The target is a Nudix hydrolase domain-containing protein from Vibrionaceae.

Target sequence: MVDKVCPLLLRKQNREILLFKHPLAGVQLVKGTVEPFDCDFFSAAKRELAEESGIELVNHTTYLGAWESGFQEQRWHFVLCECEALPEHWVFHTQDDGGHDFEFFWHEVAKDISSNAHPVFQRALEQVREFIRIGACDVKSYEALFTA

Starting minibinder: MSEFDELLEAIARSDDGPDTYGPIVDLKEVAGDSPEERARFKEAAIAALAKVGLSEENKEKFREYILRQ

Predicted starting complex, target first:
């Protein structure tokens, strides 16, 4: 059993999710193996997000839960990552697997991923919809807490 | 029956980008990191790619990836 972390970014009141297009393997969620040097899932999520997308500033993280992916005996740990406003699109050169240009874009959560994606990512999107449905992705404005 | 040969068969039987990519990455890992091992990986992966059910455009993308490893 392999533990993976999945740093999850949502915007527009949880209606859009950050995905990327791998130039060879199609549309994916950011995901990576938890390493022995990661202190916890939050640290792993921030590390993978930075390594794969270039996002280095995460304001808040929330652990959503573990999910049995049904793929290669992987267990995925979803971590909601709250960031300041990000571009509508960007390309980030990652060093993973010898280097790739990942194209990041925002995807409507309610819309299924196209057929150019490994089936595990559609199932992951369905799990994200469940996290949203049960209210796990509802966040409070921390500025409102400090000013009122 | 080697893991290397099994991965080559997985590449050759694939018919879309996601199913082609994973076995190529695994094949590189199994082959190792020396210049000789990388050359073996490149030669074998390119030969298997010829059998893949991808468009010629997509095969060229995989070929370019393999060669720069």
């Amino acid at each position: 059993m392999v533990d993976k972390v999945c740093p999850l970014l949502l915007r527009k009141q949880n209606r859009e999710i950050l995905l990327f297009k791998h130039p060879l393997a199609g549309v994916q969620l950011v995901k990576g193996t938890v390493e022995p040097f990661d202190c916890d899932f939050f640290s792993a999520a921030k590390r993978e997000l930075a390594e794969e997308s270039g996002i280095e500033l995460v304001n808040h993280t929330t652990y959503l839960g573990a999910w049995e992916s049904g793929f290669q005996e992987q267990r995925w740990h979803f971590v909601l990552c709250e960031c300041e406003a990000l571009p509508e699109h960007w390309v980030f050169h990652t060093q993973d697997d010898g280097g790739h240009d990942f194209e990041f874009f925002w995807h409507e959560v309610a819309k299924d991923i196209s057929s150019n994606a490994h089936p595990v990512f559609q199932r992951a999107l369905e799990q994200v919809r469940e996290f949203i449905r049960i209210g796990a992705c509802d966040v409070k404005s921390y500025e409102a807490l400090f000013t009122a | 029956m080697s893991e290397f040969d099994e991965l080559l068969e997985a590449i050759a039987r694939s018919d879309d980008g996601p199913d082609t990519y994973g076995p190529i990455v695994d094949l590189k890992e199994v082959a190792g990191d020396s210049p000789e091992e990388r050359a073996r990986f490149k030669e074998a992966a390119i030969a298997a790619l010829a059998k893949v059910g991808l468009s010629e455009e997509n095969k060229e993308k995989f070929r370019e990836y393999i060669l720069r490893q």

All structures here are predicted, and every binding outcome is computed from them rather than measured.

The first mutant combines P18G, Y21T and F62G. On binder helix 2, P18 rests against target A25, A117 and H118, while Y21 lies against target H22, L24, A25 and H100 and hydrogen-bonds to H22, D97 and H100. F62, on binder helix 4, touches target L24. Predicted binding is much weaker than for the start, which remains the working design. No reliable bound arrangement emerges, plausibly because so much side-chain surface is gone, though no single edit can be blamed.

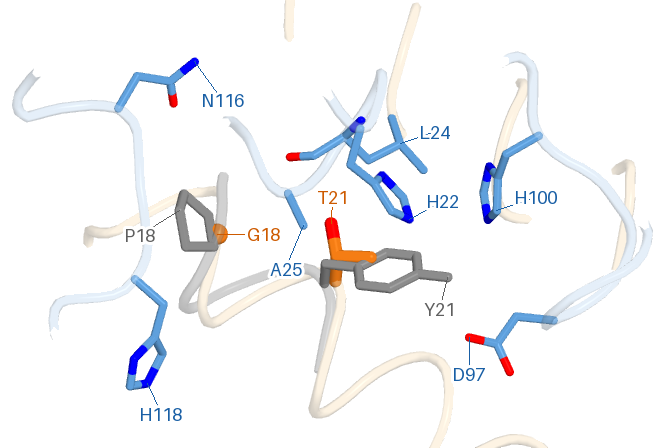
Y21T and P18G overlaid on the earlier pose, with old side chains gray, new ones orange and target residues, including A25, H100 and H118, blue. The close-ups each come from a single predicted structure, whose polar contacts are dashed; the text counts only contacts that most of the models share.

Y21F removes only the hydroxyl from the binder tyrosine that bonds to target H22, D97 and H100. This makes predicted binding far weaker, and the binder cannot be placed with confidence. Phenylalanine keeps the ring, so the hydroxyl's hydrogen bonds are the likely missing piece.

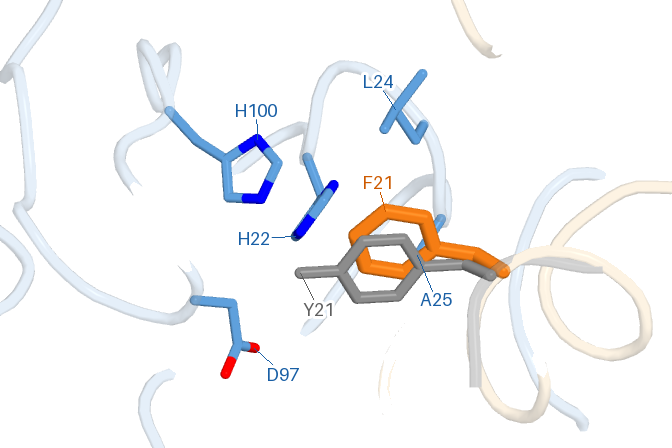
Y21F laid onto the earlier pose, among target H22, L24, A25, D97 and H100.

F62W enlarges the binder ring that leans on target L24. The result is much weaker predicted binding. There is no trustworthy pose to inspect, but the indole may be too bulky for the space beside that leucine.

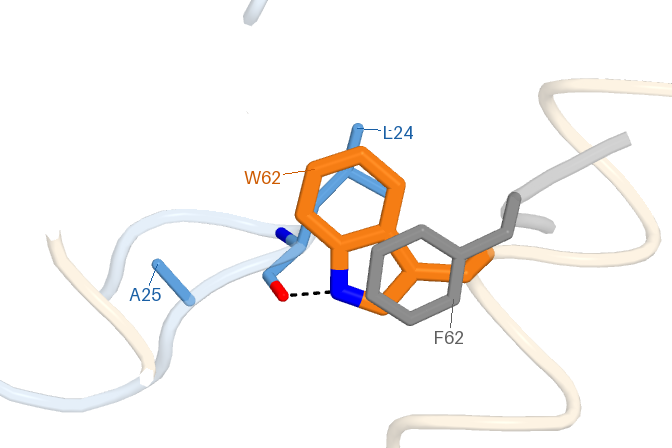
F62W beside target L24 and A25.

Next come D19F, K61N and F62I together. Binder D19 grazes target H118, while on helix 4, K61 brushes the same target L24 that F62 sits against. Predicted binding weakens sharply, and the complex has no dependable arrangement. Removing charged side chains or putting a beta-branched residue in a helix could each hurt, and this mutant cannot separate them.

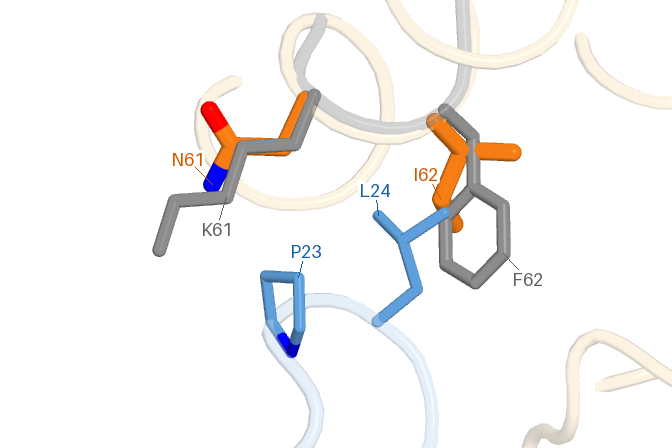
K61N and F62I superimposed on the earlier pose, near target P23 and L24.

N58M replaces an asparagine on binder helix 4 that has no lasting contact with the target. Predicted binding is stronger, and this becomes the working design. The methionine just reaches target P23 and L24. A longer, nonpolar side chain probably suits this hydrophobic stretch of loop, although the contact is light.

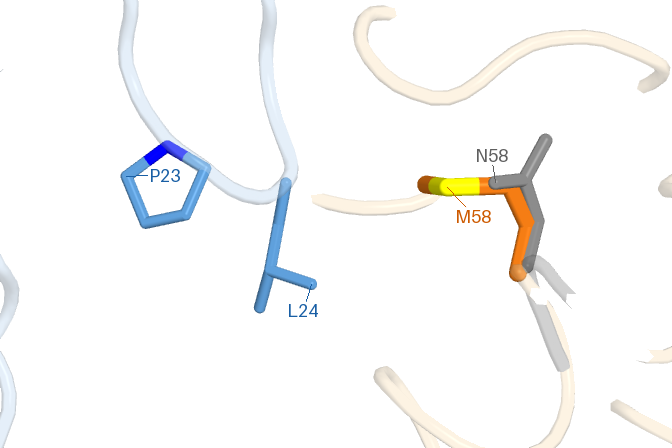
N58M with target P23 and L24.

On that background, the next mutant carries G17N, P18Y and F62M. Binder G17 skims target L24, A25 and N116; binder P18 meets target A25, A117 and H118; and binder F62 contacts target L24. Together the edits strengthen predicted binding, and all are carried forward.

Binder N17 now rests on target A25, and M62 keeps the contact with target L24. Binder Y18 reaches target Q28, F71, H118 and F121, with a hydrogen bond to target K31. Elsewhere, binder D16 touches target H118 and binder D19 hydrogen-bonds to it. Binder Y21 gains packing against target D97 but loses its bond to H22, and binder R68 lets go of the target backbone at G98 and G99. The new tyrosine's aromatic neighbours are an appealing explanation for the gain, but the edits share the credit.

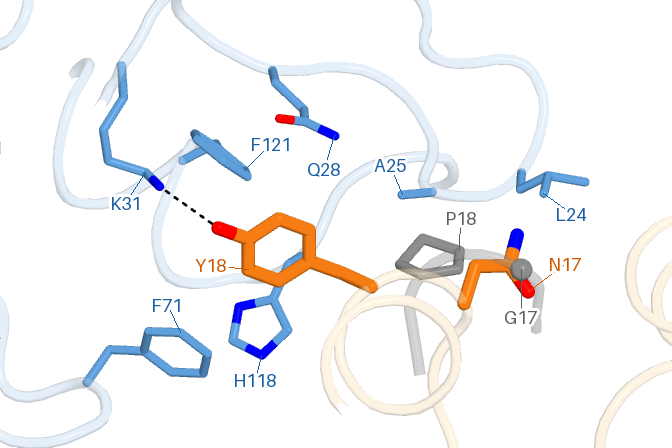
P18Y and G17N with target L24, A25, Q28, K31, F71, H118 and F121.

P23M changes a proline in binder helix 2 that makes no consistent target contact. Predicted binding comes out stronger, so M23 joins the working design. The methionine has no regular partner on the target either, so direct contact does not explain the gain. Binder N17 now lies against target L24 and hydrogen-bonds to its backbone, while packing is lost between binder D16 and target H118, and between binder Y21 and target D97. Proline lacks the amide hydrogen a helix normally uses, so replacing it may let helix 2 settle into a better shape.

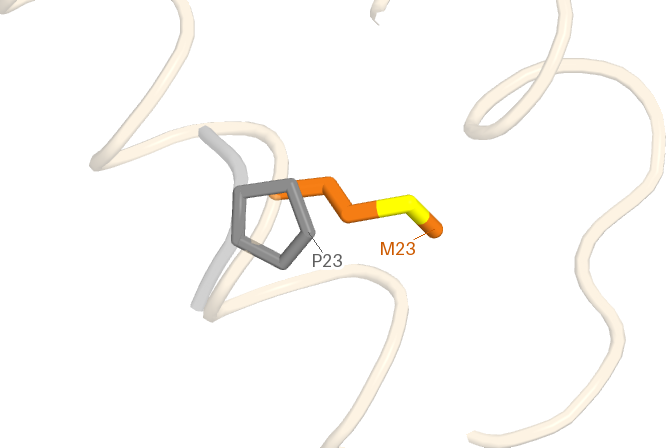
P23M on the binder, with no target residue near enough to draw.

Y21M puts a flexible, nonpolar chain in place of the binder tyrosine that contacts target H22, L24, A25 and H100 and bonds to D97 and H100. Compared with the working design, predicted binding is far weaker. Methionine keeps only target L24 and A25, and new contacts from binder K61 to target L24 and binder Y65 to target D97 do not compensate. As with phenylalanine, hydrophobic contact alone seems insufficient here.

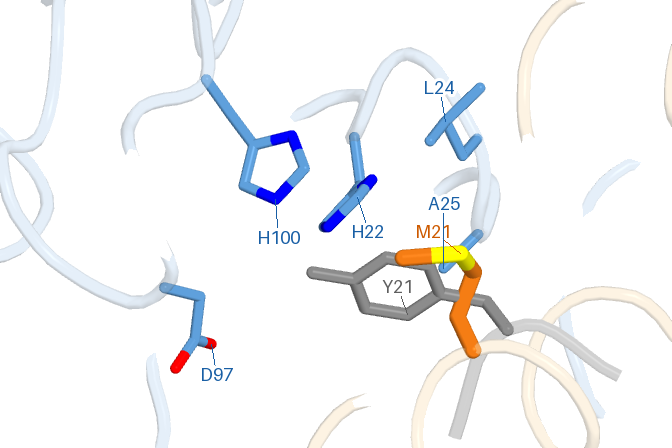
Y21M among target H22, L24, A25, D97 and H100.

D16H alters a binder loop residue that lightly touches target H118 and P119. Predicted binding is essentially unchanged, and the working design keeps D16. The histidine sits against target H118 and hydrogen-bonds to the backbone of A117 and H118, but binder N17 loses its packing with target L24 and a hydrogen bond to target N116. The gains and losses may simply cancel.

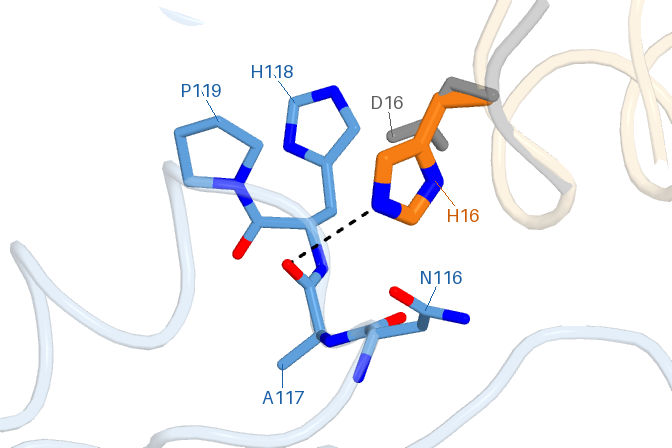
D16H near target N116, A117, H118 and P119.

D16T, Y18N and V25A are then tried as a set. Binder D16 is at the edge of target H118 and P119, binder Y18 nestles among target Q28, F71, H118 and F121, and V25 on binder helix 2 contacts target D97. Much weaker predicted binding follows, with no convincing placement of the binder. Losing the large ring is a reasonable suspect, though the other edits may contribute.

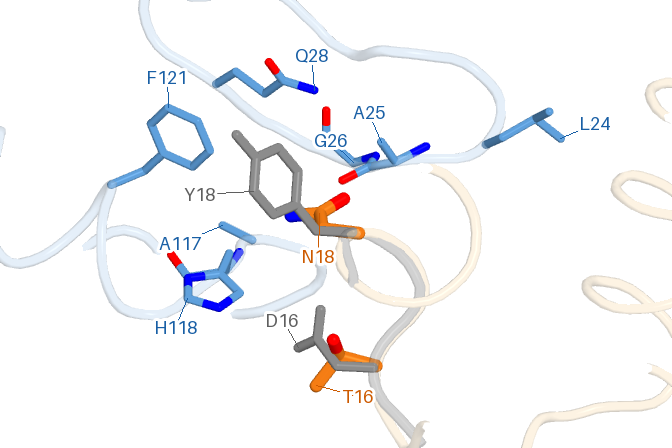
Y18N and D16T overlaid on the earlier pose, with target residues including A25, Q28, H118 and F121.

Y18V changes only the binder tyrosine facing target Q28, F71, H118 and F121. On its own, this edit leaves predicted binding far weaker. Valine touches just target A25 and H118, and appears too short to reach the phenylalanines. Its neighbours suffer too: binder N17 no longer packs against target L24 and A25, and binder D19 loses its bond to target H118.

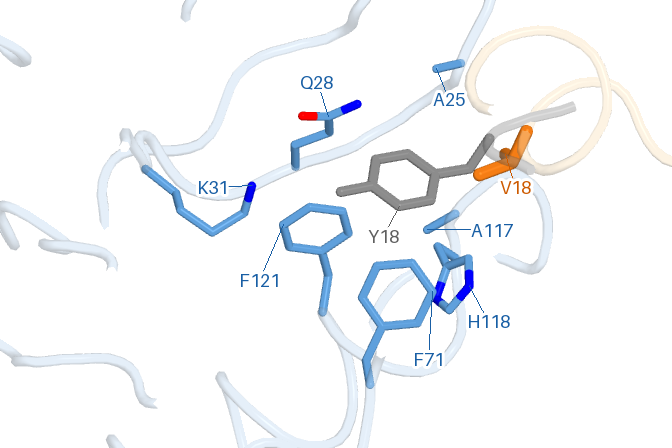
Y18V with target residues including A25, Q28, F71, H118 and F121.

N17A trims the binder asparagine that lies against target L24 and A25 and hydrogen-bonds to target N116 and the L24 backbone. Predicted binding is greatly weakened, and the bound pose becomes uncertain. Alanine's side chain cannot form hydrogen bonds, which suggests that the amide helps hold this end of helix 2 between the target loops.

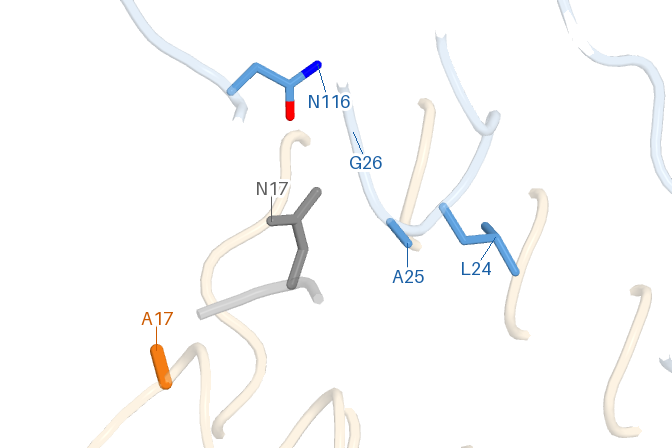
N17A placed on the earlier pose, beside target L24, A25, G26 and N116.

Another mutant groups D16E, Y18H and D19Y around target H118. Binder D16 grazes that histidine, D19 hydrogen-bonds to it, and Y18 contacts it along with target Q28, F71 and F121. The combination is predicted to bind much more weakly. Binder E16 finds no stable partner, binder Y19 packs against target H118 without the hydrogen bond, and binder H18 meets target A25, A117 and H118. A smaller ring may be unable to stand in for tyrosine at position 18, but its effect is not isolated.

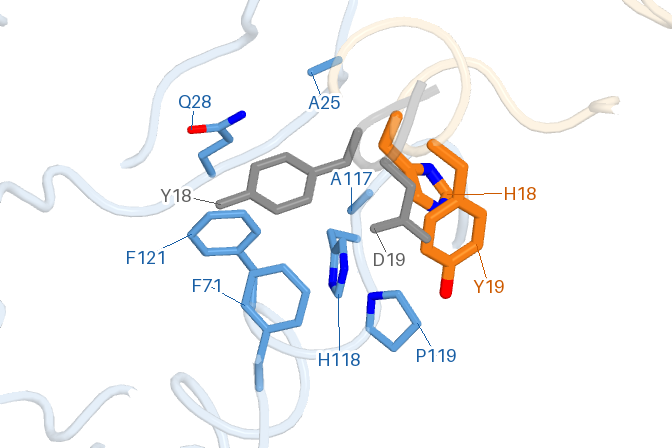
Y18H and D19Y with target residues including A25, F71, A117, H118 and F121.

N17G, Y18P and K61Q restore two starting residues and change a binder lysine that skims target P23 and L24. Beforehand, binder N17 bridges target L24 and N116, and binder Y18 occupies the patch around target F71 and F121. Predicted binding is far weaker, with no well-defined pose. That fits the single edits at 17 and 18, although the starting design does find a pose with glycine and proline, so K61Q or the changed background may matter too.

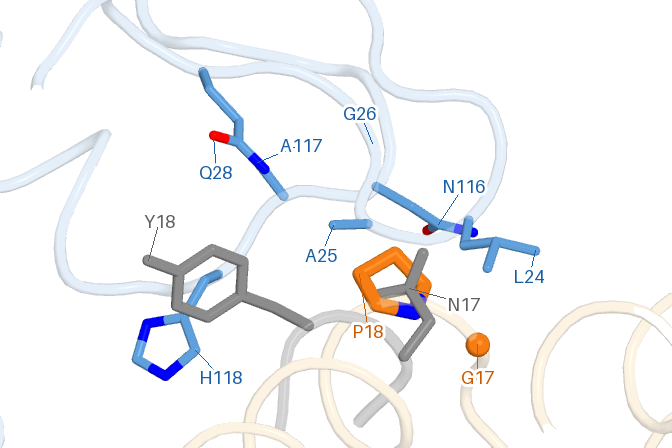
Y18P and N17G laid onto the earlier pose, with target residues including L24, A25, Q28, N116 and H118.

Y65G removes the side chain of a tyrosine on binder helix 4 that contacts target L24 and H100 and hydrogen-bonds to the D97 backbone. Without it, predicted binding is much weaker. Glycine makes no persistent contact, binder N17 loses its packing with target L24, and a new contact between binder Q69 and target D97 does not make up the difference. The lost ring and hydrogen bond are the likely cause, and glycine may also loosen the helix.

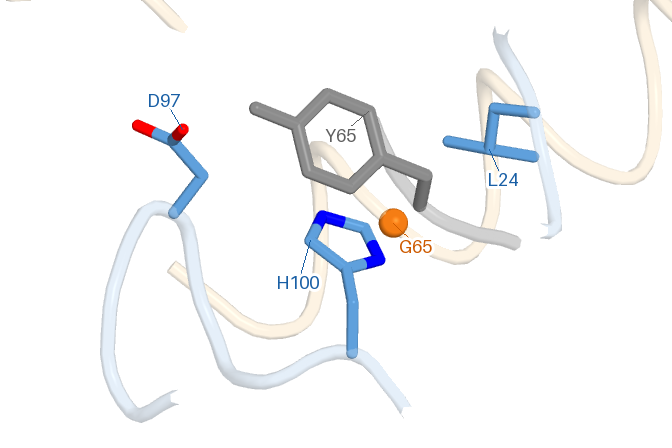
Y65G beside target L24, D97 and H100.

Y18T places a small hydroxyl-bearing residue where the binder's tyrosine meets target Q28, F71, H118 and F121. This mutant shows far weaker predicted binding than the working design. Like valine, threonine reaches only target A25 and H118, and binder N17 loses its packing against target L24 and A25. A hydroxyl apparently cannot replace the ring's reach and surface.

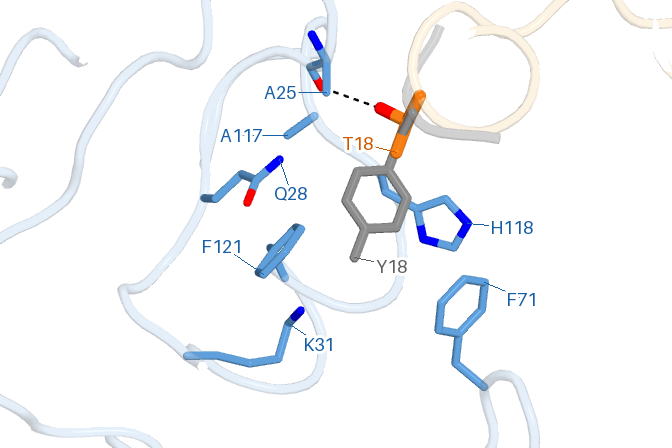
Y18T with target residues including A25, Q28, F71, H118 and F121.

The best design overall carries G17N, P18Y, P23M, N58M and F62M. Its predicted binding is much stronger than the start's, and its interface is modelled with confidence.

Final sequence: MSEFDELLEAIARSDDNYDTYGMIVDLKEVAGDSPEERARFKEAAIAALAKVGLSEEMKEKMREYILRQ

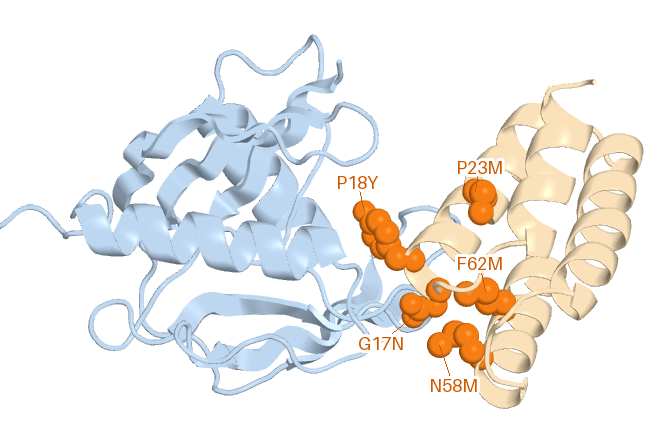
The whole final complex, with the target pale blue, the binder pale orange and side chains that differ from the start as orange spheres.

Against this target, the predictions favor a binder built around tyrosines at 18, 21 and 65. Position 18 needs a large ring that reaches target Q28, F71, H118 and F121. Position 21 needs both ring and hydroxyl, to lie against target H22, L24 and A25 while bonding to D97 and H100. Binder Y65 spans target L24, H100 and the D97 backbone. Asparagine at 17 adds hydrogen bonds to target N116 and the L24 backbone. Binder D19 bonds to target H118 and binder V25 contacts target D97, though neither is tested alone.

Around target L24, the predictions favor flexible, nonpolar methionines at binder 58 and 62, with only the edit at 58 shown to help by itself. They also prefer methionine to proline at binder 23, away from the contact surface. The changes to avoid are small residues at 18, loss of the tyrosine hydroxyl at 21, alanine at 17, tryptophan at 62 and glycine at 65.